Scientist: The target is a DUF309 domain-containing protein from a Marinimicrobia bacterium: MKSEEFKKNDLYSAGLNSFKNKQFYEAHEFWEELWIDYNLSDSKFIQGLIQLSVAYFHITNSNKKGAISLFKKCYVKLKLFAPCHREINISNILRKIQMSQDLLLRIDDMKEFDWSLVPKLED

The starting nanobody, numbered sequentially along its chain, is: EVQLVESGGGLVQPGGSLRLSCVGSGRTFDILKMGWYRQAPGQEPEFLARINIYGGTFYADSVKGRFTISRDLAKSTVYLQMDYLKPEDTAVYYCNAELGYEWDDAWGQGTQVTVSS

In silico complex, binder last:
Amino acid sequence: MKSEEFKKNDLYSAGLNSFKNKQFYEAHEFWEELWIDYNLSDSKFIQGLIQLSVAYFHITNSNKKGAISLFKKCYVKLKLFAPCHREINISNILRKIQMSQDLLLRIDDMKEFDWSLVPKLED
Amino acid sequence: EVQLVESGGGLVQPGGSLRLSCVGSGRTFDILKMGWYRQAPGQEPEFLARINIYGGTFYADSVKGRFTISRDLAKSTVYLQMDYLKPEDTAVYYCNAELGYEWDDAWGQGTQVTVSS
Repeated sequence: MKSEEFKKNDLYSAGLNSFKNKQFYEAHEFWEELWIDYNLSDSKFIQGLIQLSVAYFHITNSNKKGAISLFKKCYVKLKLFAPCHREINISNILRKIQMSQDLLLRIDDMKEFDWSLVPKLED
Repeated sequence: EVQLVESGGGLVQPGGSLRLSCVGSGRTFDILKMGWYRQAPGQEPEFLARINIYGGTFYADSVKGRFTISRDLAKSTVYLQMDYLKPEDTAVYYCNAELGYEWDDAWGQGTQVTVSS
């Protein structure tokens, strides 16, 4: 049987794995379940991760306006946890968000997006 | 689209109790979590308590055991029962609602609580 703590960790890890594989829609689904169903002390951090993943998902759907909006919102939330939280380098994520936003403002074709700008959330 | 109105603040002596209420209106079906924060002059806002749609609660260590959050879903109302009040509990108390991940939180205008002899 799975404890509540074990289930929280499973959802978090599933989101991390999905994000690492650029499965942004799936990552947001795992983290959204975690965020809605549980009372986390760092609820704003999880919300920030959801927004980050959906921002990159919007890029895959050529929704520039949606991506920019969510990058702004997740930046504000993730900044609260700088420089490091859950063993993740938050300062690096914030830098990658800024670089992602800057590139989006310069390109007209979303297929020109540089996916190397997606932050690595683990080592 | 969501408005929150707090009430129940006032002046109370140390050791006393108050019950705050927060009534939501507008698109209250979009609310996923409700909570309470406080801010004293010159201080950063402090999280106090949160309740989710399943009734699960979470408390800051500074108020655990003294404060109790509860809700009435039919009235779109959340409560904060505050017991054993201390002068350091003096602050403006704010109700907060968390909506879907894509939206900013909703905040009330605040209600003053003053704990003084």

Colleague: Every structure, and every gain, loss or lack of change, is a computed estimate rather than a measurement.

Scientist: What does T57S+G100D do to the nanobody?

Colleague: It is predicted to impair binding. Neither the starting design nor this variant docks reliably, so contacts cannot explain why.

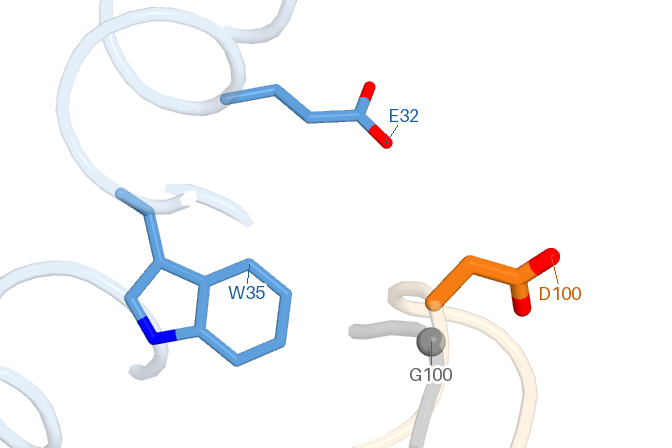
G100D near target E32 and W35, with the old side chain gray, the new one orange and target residues blue. The close-ups each come from a single predicted structure, whose polar contacts are dashed; the description keeps to bonds found in a majority of the models.

Scientist: And Y101S+E102V, in CDR3?

Colleague: That is predicted to be deleterious. It removes an aromatic ring and a charge, but the binding mode remains uncertain.

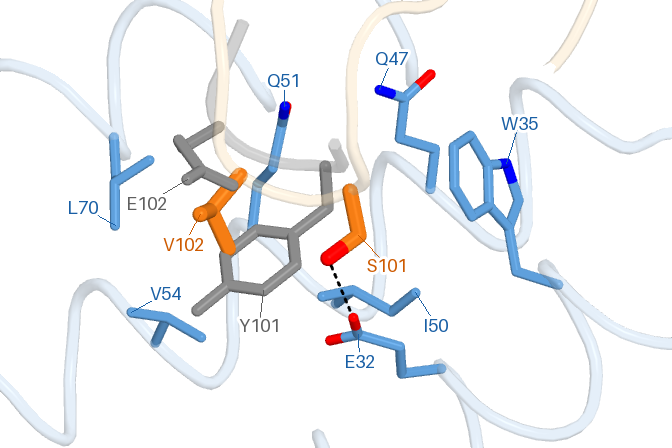
Y101S+E102V with target E32, W35, Q47 and I50.

Scientist: What about Y54G+E102Y?

Colleague: It is predicted to bind worse. CDR2 loses a tyrosine and CDR3 gains one, again with no dependable structure to interpret.

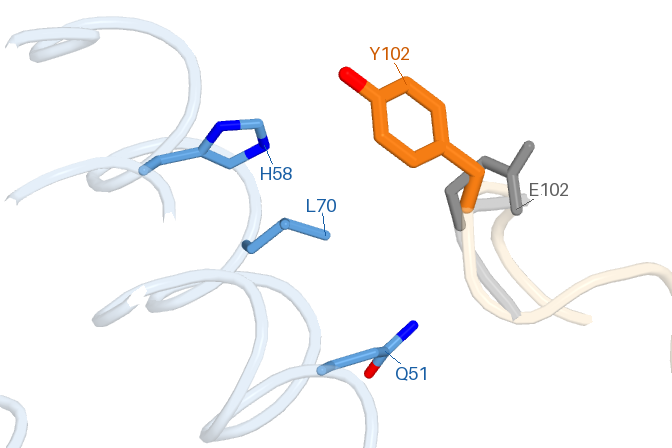
E102Y with target Q51, H58 and L70.

Scientist: How does G56D+L99F fare?

Colleague: It is predicted to be beneficial and becomes the current lead. A credible pose emerges: in CDR2, D56 makes a backbone hydrogen bond to target N39, while in CDR3, F99 grazes target W35. Either mutation could be responsible.

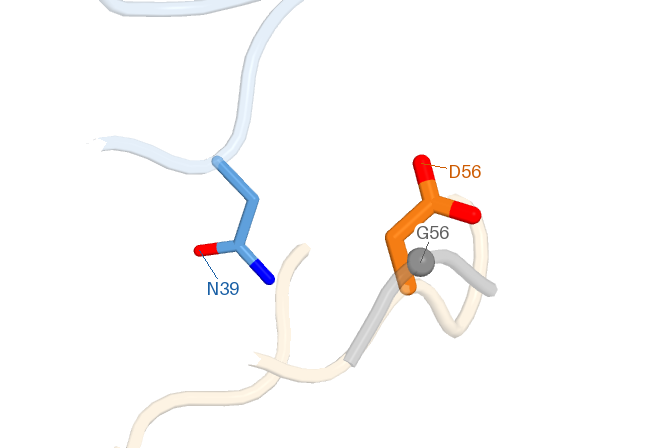
G56D beside target N39.

Scientist: Building on that, Y54R+F58N?

Colleague: The pair is predicted to improve binding, and both carry forward. Binder Y54 hydrogen-bonds to target D37; R54 bonds to its backbone. F58 rests against target N39, L40 and S41; N58 gives up L40 but hydrogen-bonds to the N39 backbone. Polar side chains may suit this loop, although contacts also change elsewhere.

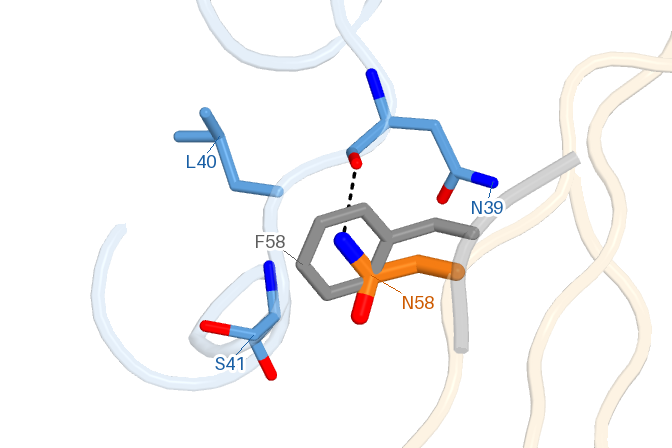
F58N with target N39, L40 and S41.

Scientist: What happens with I31F+E98D?

Colleague: It is predicted to destabilize the complex. Binder position 31, in CDR1, makes no lasting contact either way. The shorter D98 stays against target W35 but trades a salt bridge with target K44 for a hydrogen bond to Q47. Binder F99 also loses its backbone bond to Q47.

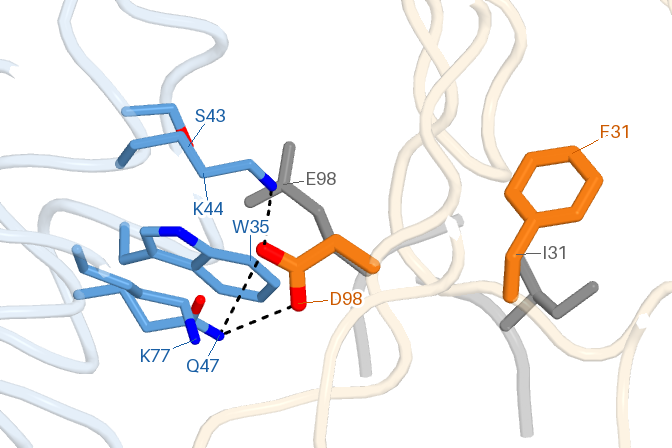
E98D+I31F with target W35, K44 and Q47.

Scientist: And E98D+G100S?

Colleague: That is predicted to be very damaging. Yet D98 keeps the salt bridge to target K44, and S100 merely brushes target W35 as well as Q47, which glycine already skims. These contacts don't explain the drop.

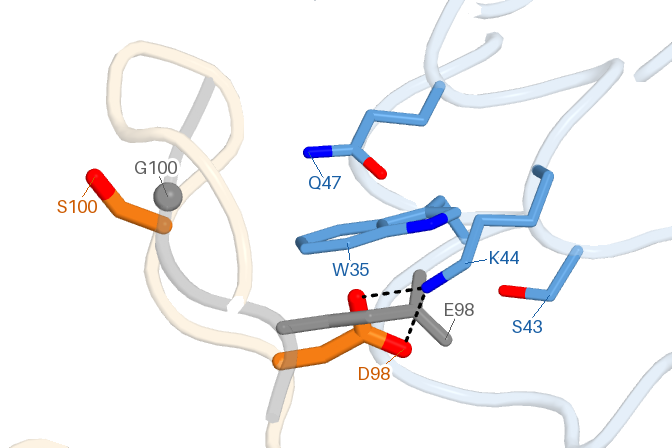
E98D+G100S with target W35, K44 and Q47.

Scientist: What about I53R+G100S?

Colleague: This variant is predicted to bind worse. Neither isoleucine nor arginine at 53 engages the target steadily, and S100 makes only glancing contact. Meanwhile, binder K33 and R50 lose target S43, and binder Y37 leaves target K44.

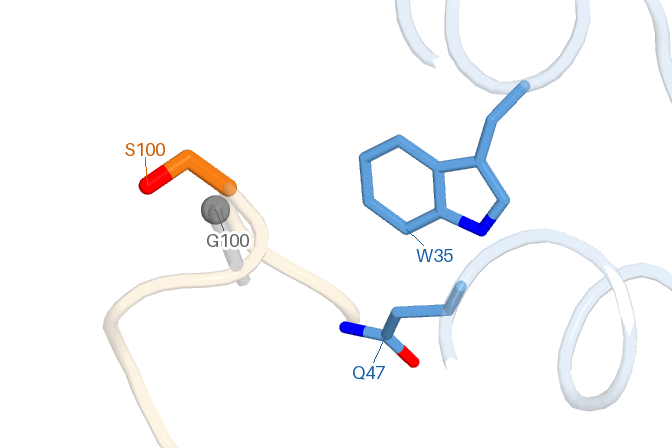
G100S with target W35 and Q47.

Scientist: How about D56N+T57A, in CDR2?

Colleague: It is predicted to be deleterious. Both positions keep their contacts with target N39. The cost may lie elsewhere, as binder R54 loses its hydrogen bond to target D37 and binder D105 its salt bridge to target K77.

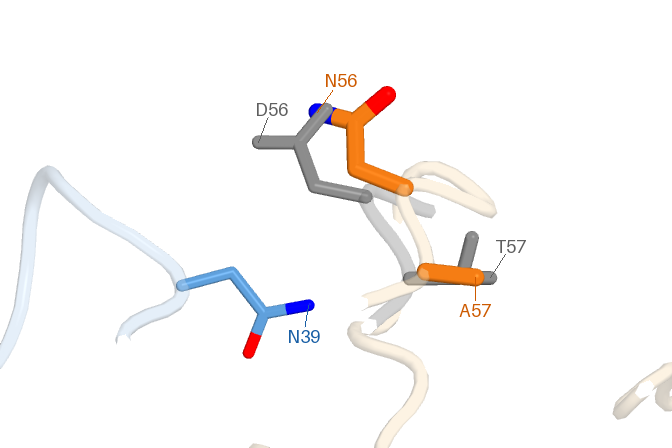
D56N+T57A beside target N39.

Scientist: And I31F+I53R together?

Colleague: They are predicted to impair binding severely. Neither position holds onto the target before or after, suggesting an indirect effect. Binder K33 and E98 come off target W35, though binder Y101 moves onto it.

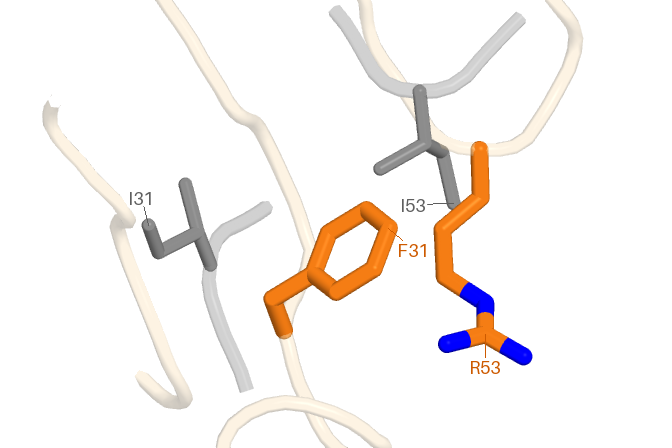
I31F+I53R, with no target residue near enough to draw.

Scientist: What does F99L+Y101D do?

Colleague: It is predicted to be highly damaging, and the pose becomes unreliable. In the current lead, binder Y101 lies against target H28, E32, I50 and V54. Aspartate would probably fill that partly hydrophobic patch poorly and repel E32, though undoing L99F may also contribute.

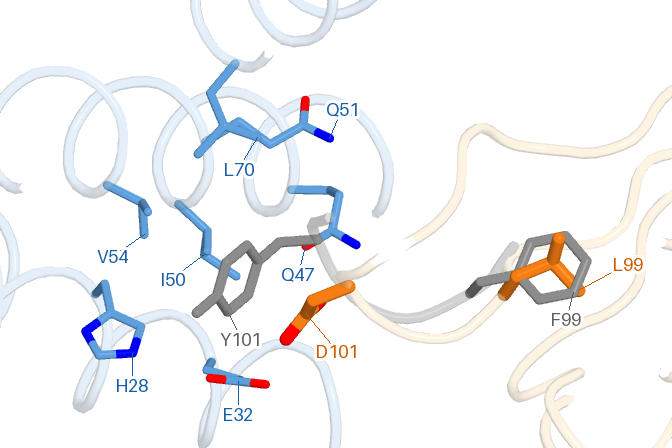
Y101D+F99L laid onto the earlier pose, with target H28, E32, I50 and V54.

Scientist: What about L32A+I53R?

Colleague: It is predicted to stabilize the complex and becomes the current lead. The pose shifts. Binder L32 sits against target W35, whereas A32 just grazes I36. R53 now forms a salt bridge with target D37 and lies against I36, their backbones hydrogen-bonded. Binder N52 also engages D37. Since I53R finds no partner in the earlier variants, shrinking residue 32 may let CDR2 settle here.

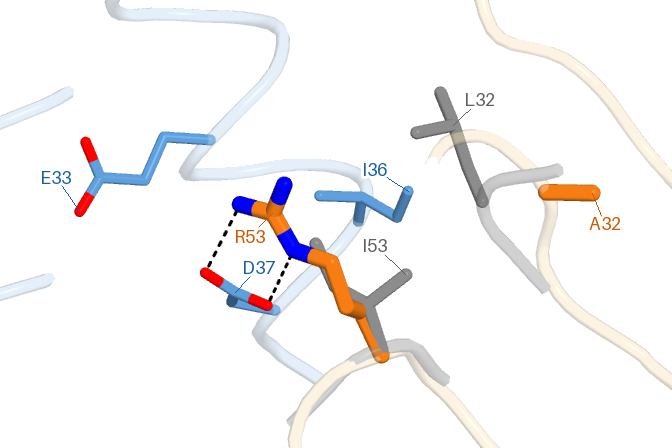
I53R+L32A with target E33, I36 and D37, the old binder laid onto the new pose.

Scientist: From there, R53I+R54Y?

Colleague: That is predicted to bind far worse. In the current lead, R53 pairs with target D37 and R54 with target E4. I53 loses contact, Y54 only skims target I36, and the pose shifts. This acidic patch appears to favor positive charge.

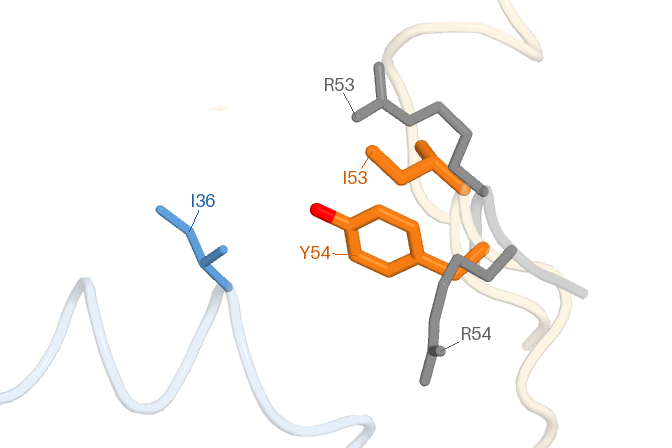
R54Y+R53I with target I36, the old binder laid onto the new pose.

Scientist: And R53I+T57I?

Colleague: The prediction is that it destabilizes the complex. Position 53 again lets go of target I36 and D37, while I57 loses threonine's backbone hydrogen bond to target N39. The nanobody moves, regaining older contacts with target S43 and K44, which apparently don't compensate.

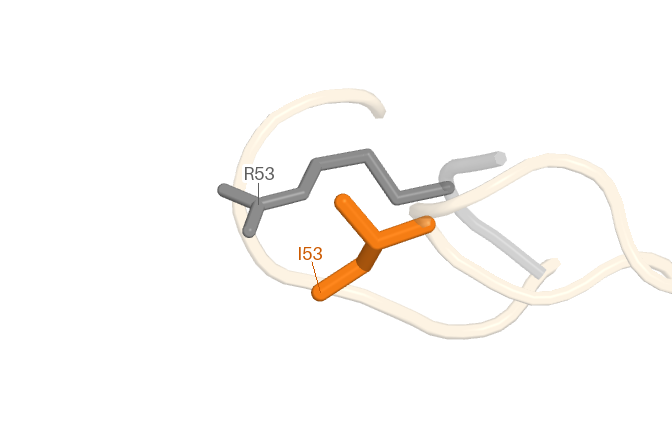
R53I, the old binder laid onto the new pose, with no target residue near enough to draw.

Scientist: How does N52D+R53T fare?

Colleague: It is predicted to impair binding. Binder N52 hydrogen-bonds to target N39 and the D37 backbone; D52 only leans on N39, and T53 has no steady partner. The pose shifts, plausibly because adding an acid and removing a base is unfavorable beside target D37.

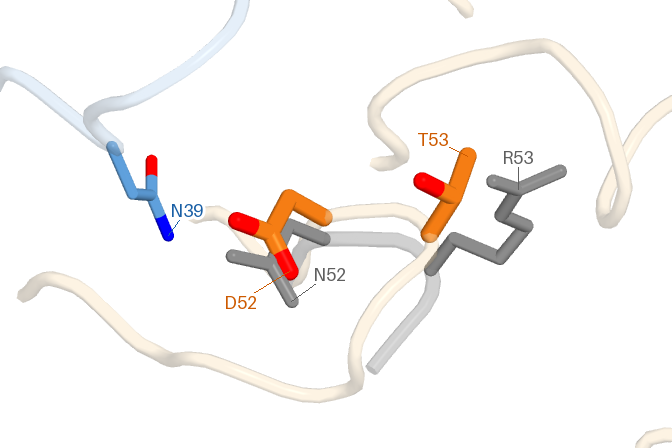
N52D+R53T with target N39, the old binder laid onto the new pose.

Scientist: What about K33N+N58L?

Colleague: It is predicted to be strongly deleterious. Binder K33 stretches along target W35 and I36 and hydrogen-bonds to the W35 backbone, whereas the shorter N33 hardly reaches W35. L58 gains contact with target N39, L40 and S41, but the pose shifts and binder N52 loses its hydrogen bonds.

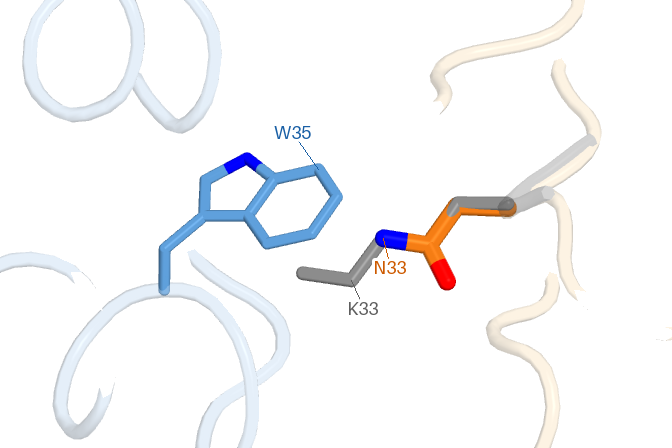
K33N with target W35, the old binder laid onto the new pose.

Scientist: And D30N+R54I?

Colleague: Binding is predicted to be much worse. N30 loses aspartate's faint contact with target I36. I54 still touches target D37, but arginine's hydrogen bond there, its salt bridge to target E4 and its contact with Y38 all disappear. Position 54 seems the likelier cause, though it isn't isolated.

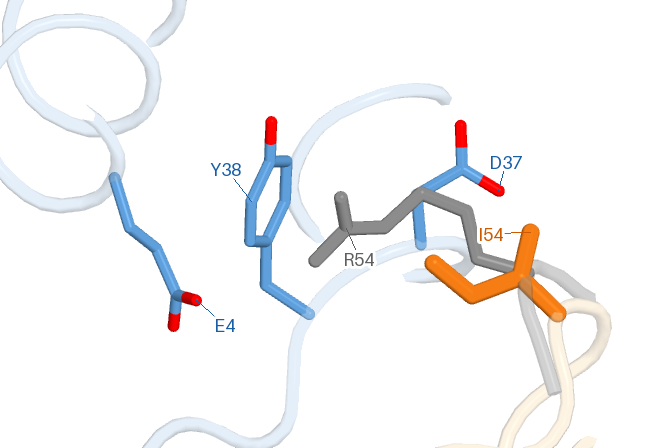
R54I with target E4, D37 and Y38.

Scientist: What does T57A+G100S do?

Colleague: It is predicted to be advantageous and becomes the current lead. A57 gives up the backbone hydrogen bond to target N39. G100 offers only a backbone bond to target Q51; S100 keeps it, adds hydrogen bonds to target E32 and Q47, and nestles against W35 and I50. Binder Y101 also reaches target L70. Both mutations appear earlier in losing variants, so their value probably depends on the pose or their partners.

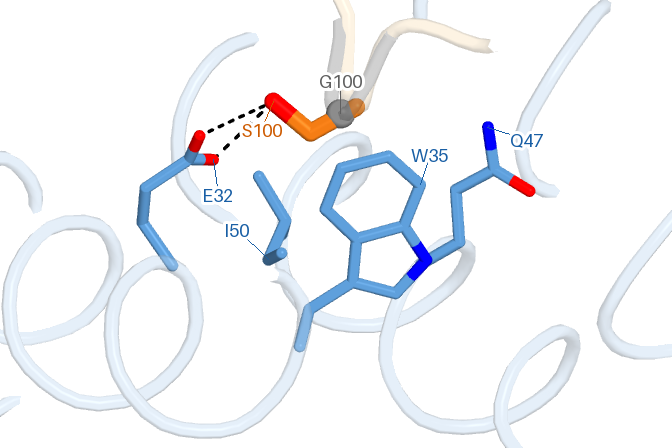
G100S with target E32, W35, Q47 and I50.

Scientist: And D56E+E98T?

Colleague: It is predicted to be neutral, so the current lead stays. D56 skims target D37 and N39, while the longer E56 comes near the like-charged target E4. T98 keeps target W35 but loses the K44 salt bridge. Both changes look unfavorable, so contacts don't explain the tolerance.

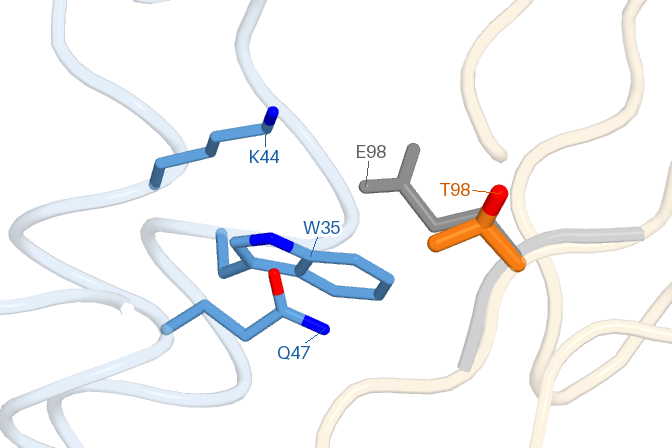
E98T with target W35, K44 and Q47.

Scientist: Which design is best overall?

Colleague: The one carrying L32A+I53R+Y54R+G56D+T57A+F58N+L99F+G100S, which is predicted to bind far better than the start, with a confidently modelled interface.

Its sequence is: EVQLVESGGGLVQPGGSLRLSCVGSGRTFDIAKMGWYRQAPGQEPEFLARINRRGDANYADSVKGRFTISRDLAKSTVYLQMDYLKPEDTAVYYCNAEFSYEWDDAWGQGTQVTVSS

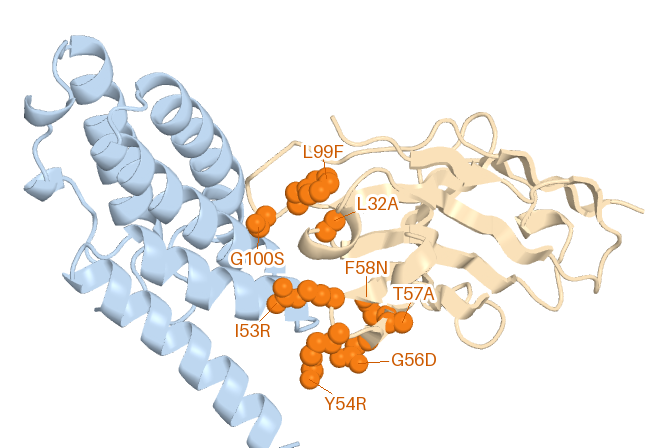
The final complex, with the target pale blue, the binder pale orange and side chains that differ from the start as orange spheres.

Scientist: So what does this target want from a binder?

Colleague: The predictions favor positive charge in CDR2, with R53 and R54 facing target D37 and E4, beside a neutral hydrogen-bonding N52. In CDR1, they favor a long K33 along target W35 and I36, and a small residue at 32 accompanying R53.

In CDR3, they favor a small polar S100 that reaches target E32 in this pose, and an aromatic Y101 against target H28, I50, V54 and L70. Binder F99 bonds to target Q47 through its backbone, and binder D104 pairs with target K73. The salt bridge from binder E98 to target K44 appears dispensable.

They argue against replacing the CDR2 arginines with uncharged residues, shortening K33, removing the ring at 101, or putting acids at 52 or 101. Because the mutations come in pairs, each of these preferences remains an inference.